Q: A glutamate on a strand of the target lies against the backbone of an antibody loop. The target is a DUF3247 domain-containing protein from Xanthomonadaceae, and the binder is an antibody Fv.

The target sequence is: MSQTPPRIHVERAELDALERSIRLLDDEAIVQVTIADGTQVEGVVSARPALEVFRTADGAEGHNALLRLDDLEDPAVPHYVWVGEITAIDRIGSA

The starting design is: VH: EVQLQQSGPELVQPGASVKISCKTSGYGKTRFAKHWVKQSHGKSLEWIGGIGTVQGIASYKQSFKDKATLTVDKSSSTAYMELNSLTSEDSAVYYCATNPFIYWGQGTLVTVSA VL: DILLTQSPAILSVSPGERVSFSCRASQSIGFNLHWFQQRINGSPRLLIEYMDIAASGIPSRFSGSGSGTDFTLTINSVESEDIADYYCQQVLKLSQTFGSGTKLEIK

Predicted complex (target, then binder):
């Protein structure tokens, strides 16, 4: 899957926020996430997202992580969410 | 400000069912998952389960899987918990909470008559 | 399930005293512990999230500390309004667990 993150996070506080969110996204957790535009997505965490490195145009290194949520009604339908866009994580249960 | 308003107290016979409501106000269009917690008199808090507000997907603590059923009505911002086959051991105060435990309802007392 | 053991069951102190509540987890939970206050006839109120982060609107006299399996809630100078039960909660595992609680009494 090839996606460009909407934001590359370089500041320490931003990296800390990414890491805090990733820690809540356990394998097989059932979650409801809210993103910056108020959109809410529900699903099963397929794998804990990994912090990845991206480069800015001026060569600085930044970070983000891609979350994949499997749809509970149709497991063949993934939902992808950039962790840096998440404003709330509701852990509902585990599969 | 977010408020969770629960339905009133219930006095019920053994073997009956009860359905408790939990209506959320104050969050505008954003809806957060609801969690349900049991507290028997003089005892600690016990997580029952949680339910999402997008697809209504519920998850339960194993000991409550045959006791509780969680549902949501998206249009009214109301979550429900139904308790079946009630016994005196089900007598307790039941709370709903959200975000995930920042906001709590006022509690619903369920008393199962002997 | 992760077992949380709170001790003592009852703390009795005078106004203005410093008091500490203990919560011990049966396995390491890192920083994944919340503290709640519950006054008589009230709903639980979140005090401390993730070991040491005070929730919004919580008086500064409340603080949390700990490591891995041993966690402490501290009230630096107890006030009469602090009469309540106090519970810890582990949030590492999805099957969430609360401690048995510690009752604070004020002489």
């Amino acid at each position: 899957m090839s996606q460009t993150p909407p934001r590359i996070h370089v500041e320490r506080a931003e990296l800390d926020a990414l890491e805090r969110s990733i820690r809540l996204l356990d394998d097989e957790a059932i979650v409801q996430v809210t993103i910056a535009d108020g959109t809410q997505v529900e699903g099963v965490v397929s794998a804990r997202p990994a912090l990845e490195v991206f480069r800015t145009a001026d060569g600085a290194e930044g970070h983000n992580a891609l979350l994949r949520l499997d749809d509970l009604e149709d497991p063949a339908v993934p939902h992808y969410v950039w962790v840096g866009e998440i404003t709330a994580i509701d852990r509902i249960g585990s599969a | 400000e977010v408020q969770l308003q629960q339905s009133g107290p219930e006095l019920v016979q053994p073997g009956a069912s009860v359905k408790i409501s939990c209506k959320t106000s104050g969050y505008g269009k954003t809806r957060f998952a609801k969690h349900w917690v049991k507290q028997s008199h003089g005892k600690s808090l016990e997580w029952i389960g949680g339910i999402g507000t997008v697809q209504g997907i519920a998850s339960y603590k194993q000991s409550f899987k045959d006791k509780a059923t969680l549902t949501v009505d998206k249009s009214s911002s109301t979550a429900y918990m139904e308790l079946n086959s009630l016994t005196s051991e089900d007598s307790a105060v039941y709370y709903c909470a959200t975000n995930p435990f920042i906001y709590w309802g006022q509690g619903t007392l369920v008393t199962v008559s002997a | 399930d992760i077992l949380l053991t709170q001790s003592p069951a009852i703390l009795s102190v005078s106004p203005g005293e410093r008091v500490s509540f203990s919560c011990r987890a049966s396995q390491s939970i890192g920083f994944n512990l919340h503290w709640f206050q519950q006054r008589i006839n009230g709903s639980p109120r979140l005090l401390i999230e993730y070991m040491d982060i005070a929730a919004s609107g919580i008086p500064s006299r409340f603080s949390g500390s700990g490591s891995g399996t041993d966690f402490t809630l501290t009230i630096n100078s107890v006030e009469s309004e602090d009469i309540a039960d106090y519970y810890c909660q582990q949030v590492l595992k999805l099957s969430q667990t609360f401690g048995s609680g510690t009752k604070l009494e004020i002489k």

How do they meet?

A: That glutamate is target Glu42, hydrogen-bonded by the backbone of heavy Thr53, Val54 and Gln55 in CDR-H2. Numbering runs sequentially along each chain, without an antibody scheme. CDR-H1 lies across the target's strands, CDR-L3 meets target Arg91, and the other light loops rest on a helix. Every structure and binding effect described here is computed rather than measured.

Q: With the starting design as the incumbent, what does heavy p.Gly50Ile do?

A: Heavy Gly50, in CDR-H2, only grazes target Ile92. The mutation is predicted to be harmful. No reliable bound arrangement emerges, so it is only an inference that a branched side chain lacks room here.

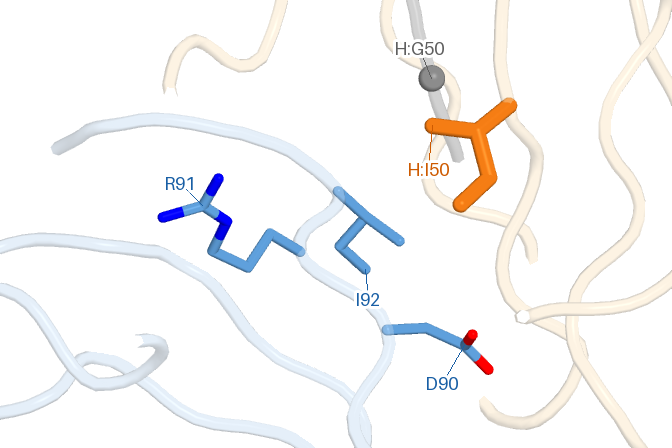
Heavy p.Gly50Ile near target Asp90, Arg91 and Ile92, with old side chains gray, new ones orange and target residues blue. In every panel, a dashed line is a polar contact in that particular model; the description keeps to bonds found in a majority of the models.

Q: What about heavy p.Ala33Leu + p.Pro100His?

A: Heavy Ala33, in CDR-H1, rests against target Asp90 and Ile92, while heavy Pro100, in CDR-H3, brushes that aspartate. The pair is expected to hurt. Its placement is uncertain; crowding is plausible, but neither mutation can be singled out.

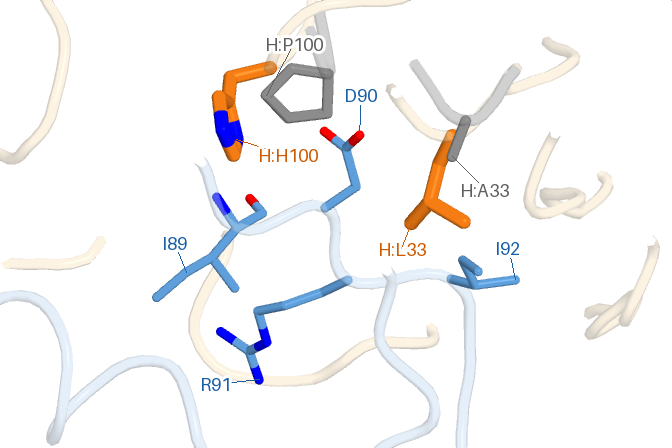
Heavy p.Ala33Leu + p.Pro100His, overlaid on the earlier pose, by target Asp90 and Ile92.

Q: And heavy p.Val54Ser?

A: Heavy Val54 nestles against target Gln32, Gln40 and Glu42. This candidate is less likely to bind, by the model. Its contacts are unresolved, but serine may cover the carbon portions of those polar side chains less well.

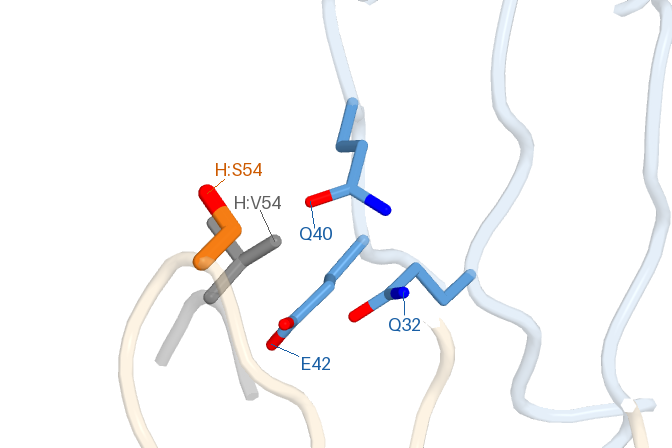
Heavy p.Val54Ser beside target Gln32, Gln40 and Glu42.

Q: How does heavy p.Thr30Ser fare?

A: Heavy Thr30, in CDR-H1, has only glancing contact with target Thr34 and Gln40. Serine is computed to be unfavorable. The candidate has no dependable pose, and such faint contacts do not explain why a methyl group matters.

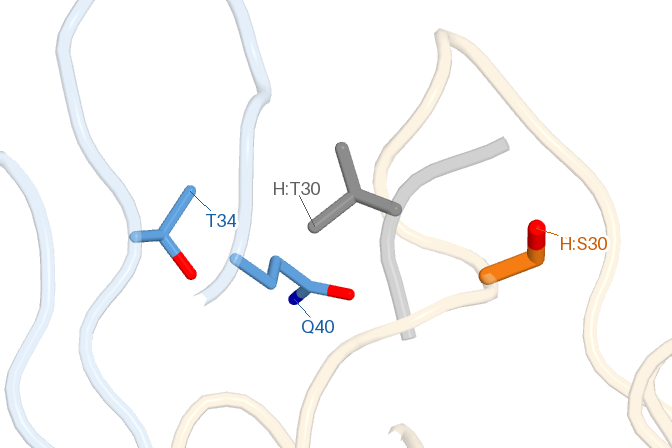
Heavy p.Thr30Ser near target Thr34 and Gln40.

Q: What happens with heavy p.Val54Pro + light p.Phe31Lys?

A: Besides its packing, heavy Val54 makes a backbone bond to target Glu42; light Phe31, in CDR-L1, leans on target Arg23. The combination is inferior by the score, with no trustworthy pose. Proline removes a backbone hydrogen donor and lysine brings positive charge near arginine, so either could contribute.

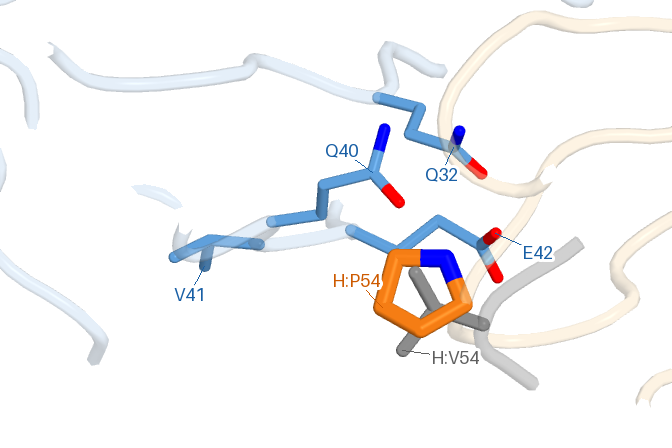
Heavy p.Val54Pro, overlaid on the earlier pose, by target Gln32, Gln40 and Glu42.

Q: What of heavy p.Thr53Met?

A: Heavy Thr53 hydrogen-bonds to target Gln32 through its side chain, and to target Gln32 and Glu42 through its backbone. Methionine is predicted to be harmful. The complex is poorly defined, though the longer side chain may be too bulky.

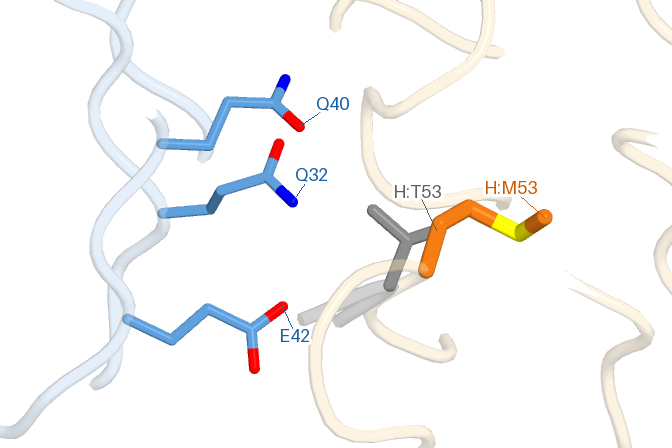
Heavy p.Thr53Met beside target Gln32, Gln40 and Glu42.

Q: And heavy p.Gln55Pro?

A: The backbone of heavy Gln55 bonds to target Glu42. Proline is expected to hurt. No credible pose results, perhaps because proline cannot donate that bond or bends the loop.

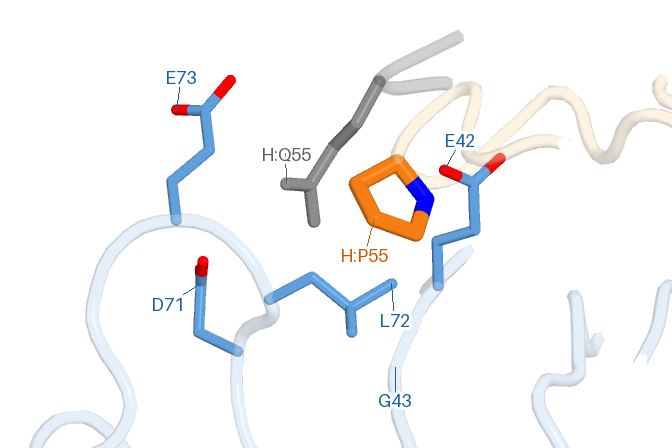
Heavy p.Gln55Pro, overlaid on the earlier pose, by target Glu42 and Leu72.

Q: What does heavy p.Ala33Ser do?

A: It replaces the alanine lying against target Asp90 and Ile92, and is computed to be unfavorable. The new contacts cannot be placed; burying a hydroxyl beside isoleucine may be costly.

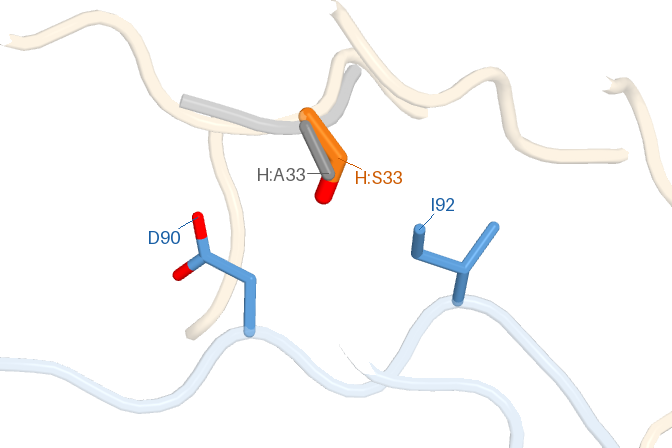
Heavy p.Ala33Ser beside target Asp90 and Ile92.

Q: How about light p.Lys93Ser?

A: Light Lys93, in CDR-L3, just reaches target Arg91. The mutation is predicted to be helpful, and this candidate becomes the incumbent. Serine touches the arginine just as faintly, so contacts do not explain the gain, though reduced charge repulsion might.

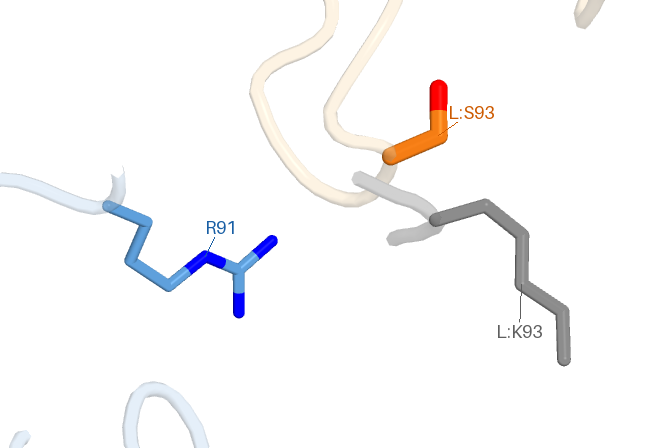
Light p.Lys93Ser near target Arg91.

Q: What comes of heavy p.Pro100Asn + light p.Asn32Val?

A: Heavy Pro100 skims target Asp90, and light Asn32, in CDR-L1, skims target Leu24. Superior by the score, the pair is carried forward. Heavy Asn100 makes a backbone hydrogen bond to target Asp90, and light Val32 packs against target Leu24. Light Gln96 gains a bond to the backbone of target Arg91, while heavy Ser59 leaves target Ile92. A freed backbone donor and a better hydrophobic match could each contribute.

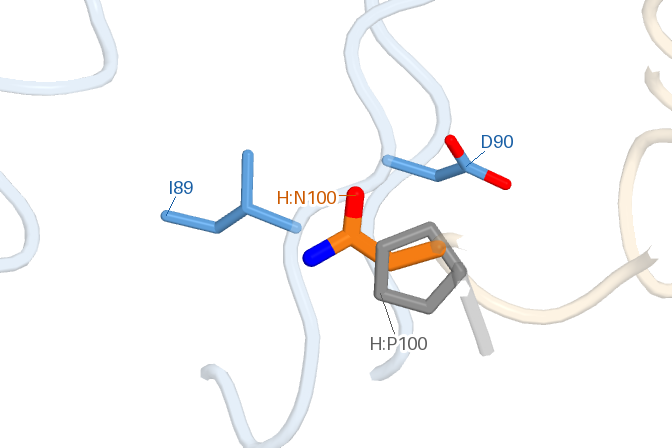
Heavy p.Pro100Asn beside target Ile89 and Asp90.

Q: And heavy p.Arg31Val + p.Thr53Ala?

A: In the incumbent, the backbone of heavy Arg31 and the hydroxyl of heavy Thr53 bond to target Gln32. The pair is predicted to be harmless but no improvement, so the incumbent stays. Heavy Val31 bonds to target Gln32 and Gln40, and heavy Ala53 to target Glu42, all through the backbone. This suggests that main-chain bonding matters more here than the lost hydroxyl.

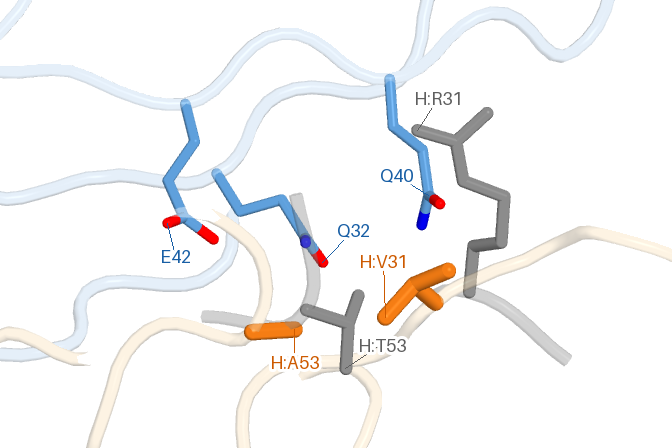
Heavy p.Arg31Val + p.Thr53Ala by target Gln32, Gln40 and Glu42.

Q: What about heavy p.Gln55Ser + p.Ile57Phe?

A: Both CDR-H2 residues rest on target Leu72; heavy Gln55 also bonds to that leucine's backbone and to target Glu42. By the model, this candidate is more likely to bind, and it becomes the incumbent. Heavy Ser55 gives up the leucine bond but holds target Glu42 by both backbone and hydroxyl, while heavy Phe57 spans target Ile30 and Leu72. Either the added bond or the wider hydrophobic cover may be responsible.

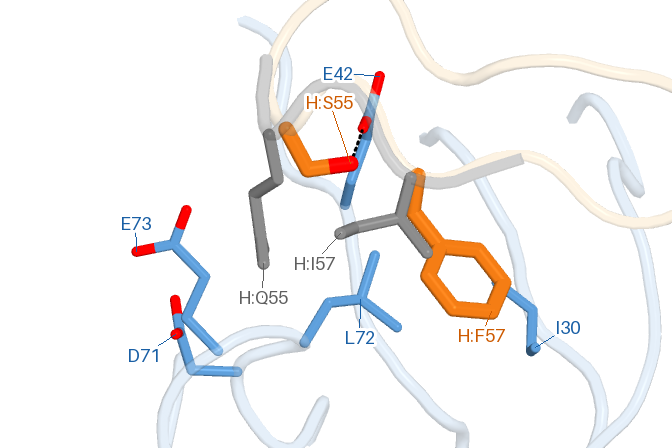
Heavy p.Gln55Ser + p.Ile57Phe by target Ile30, Glu42 and Leu72.

Q: How does heavy p.His35Asp + p.Ser55Thr fare?

A: Heavy His35, in CDR-H1, bonds to target Asp90 and touches target Ile92; heavy Ser55 engages target Glu42 and Leu72. The pair is computed to be strongly unfavorable, and no convincing pose remains. Aspartate may repel target Asp90, and threonine's methyl may crowd the loop, but their effects cannot be separated.

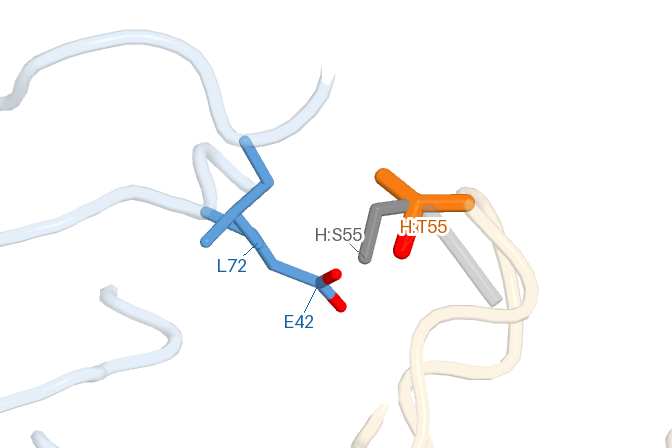
Heavy p.Ser55Thr, overlaid on the earlier pose, by target Glu42 and Leu72.

Q: What does light p.Leu94Arg do?

A: Light Leu94, in CDR-L3, lies against target Ser94. Arginine is expected to help and joins the incumbent. It hydrogen-bonds to the backbone of target Ala95, so a long, positive donor probably suits this end of the chain. Packing also shifts elsewhere, with heavy Ala33 settling against target Asp90 and Ile92.

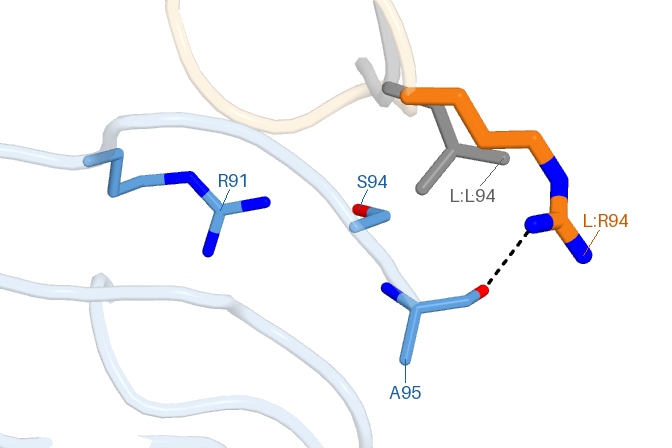
Light p.Leu94Arg near target Arg91, Ser94 and Ala95.

Q: And heavy p.Gly52Phe?

A: Heavy Gly52, in CDR-H2, scarcely meets target Glu42 and Ile92. The candidate is about equal by the score and is not kept. The ring contacts target Ile30, Val31, Gln32, Glu42, Leu72 and Ile92, but heavy Ala33 trades its backbone bond to target Gln32 for one to Asp90, and some CDR-H1 packing disappears. Those shifts may offset the added contact.

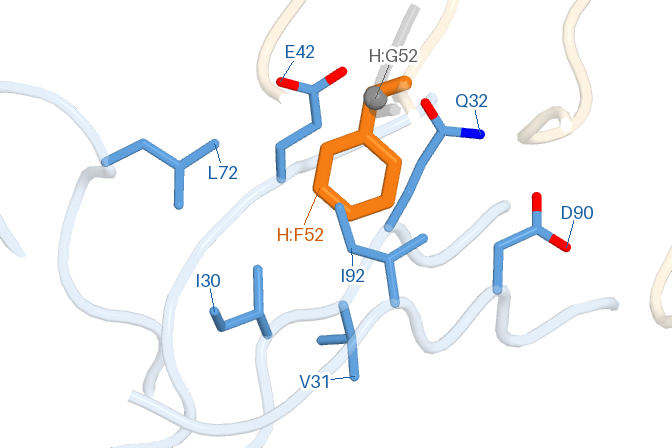
Heavy p.Gly52Phe among target Ile30, Gln32, Glu42, Leu72 and Ile92.

Q: What about heavy p.Gly52Phe + p.Phe101Met?

A: This pairs the same lightly touching glycine with heavy Phe101, a CDR-H3 residue lacking steady target contact. The result is predicted to be neutral, leaving the incumbent in place. The new ring packs as before, CDR-H1 again loses contacts, and methionine does not engage the target, apparently adding little.

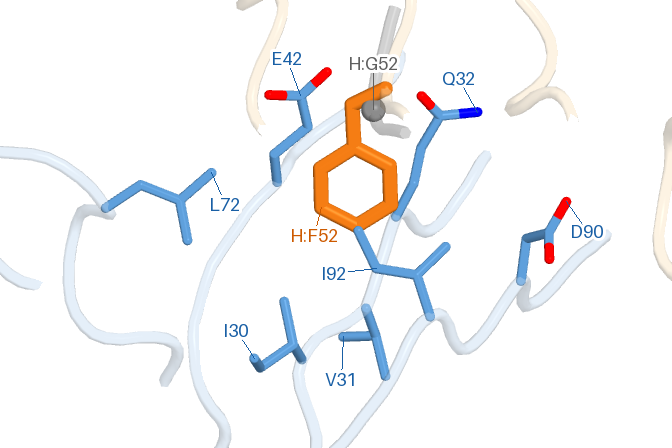
Heavy p.Gly52Phe in the paired candidate, among target Ile30, Gln32, Leu72 and Ile92.

Q: Which design comes out best overall?

A: It carries heavy p.Gln55Ser + p.Ile57Phe + p.Pro100Asn and light p.Asn32Val + p.Lys93Ser + p.Leu94Arg. By the model, it is far more likely to bind than the start, and its interface is predicted with confidence.

Its sequence is: VH: EVQLQQSGPELVQPGASVKISCKTSGYGKTRFAKHWVKQSHGKSLEWIGGIGTVSGFASYKQSFKDKATLTVDKSSSTAYMELNSLTSEDSAVYYCATNNFIYWGQGTLVTVSA VL: DILLTQSPAILSVSPGERVSFSCRASQSIGFVLHWFQQRINGSPRLLIEYMDIAASGIPSRFSGSGSGTDFTLTINSVESEDIADYYCQQVLSRSQTFGSGTKLEIK

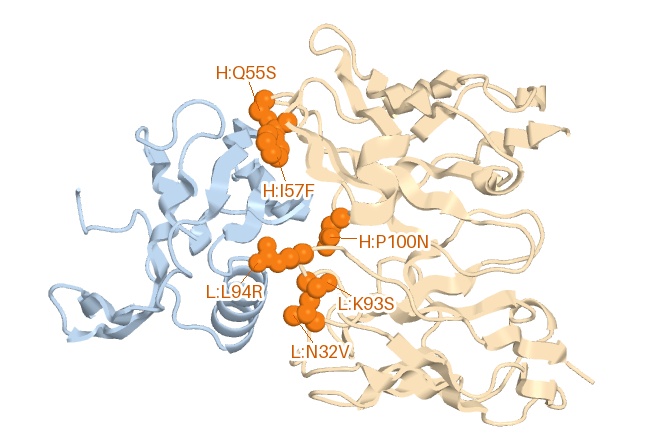
The final complex, with the target pale blue, the binder pale orange and side chains differing from the start as orange spheres.

Q: What does this target want from a binder?

A: The predictions favor backbone hydrogen bonds to its strands: heavy 31 and 33 to target Gln32, heavy 53 through 55 to target Glu42, heavy 100 to target Asp90, and light 91 and 92 to target Arg91.

Around these, they favor hydrogen-bonding side chains, with heavy Ser55 at target Glu42, heavy His35 at target Asp90 and light Arg94 at the target's tail. Nonpolar cover comes from heavy Val54, from heavy Phe57 over target Ile30 and Leu72, and from light Phe31, Val32 and Tyr50 along the helix. Several of these preferences rest on paired mutations or contacts alone. Serine is preferred to lysine at light 93, and threonine to serine at heavy 30.

The predictions argue against bulk at heavy 50 and 53, replacing heavy Ala33, proline in the stretch holding target Glu42, and probably negative charge facing target Asp90. Extra packing, as at heavy 52, brings no predicted gain when existing contacts give way.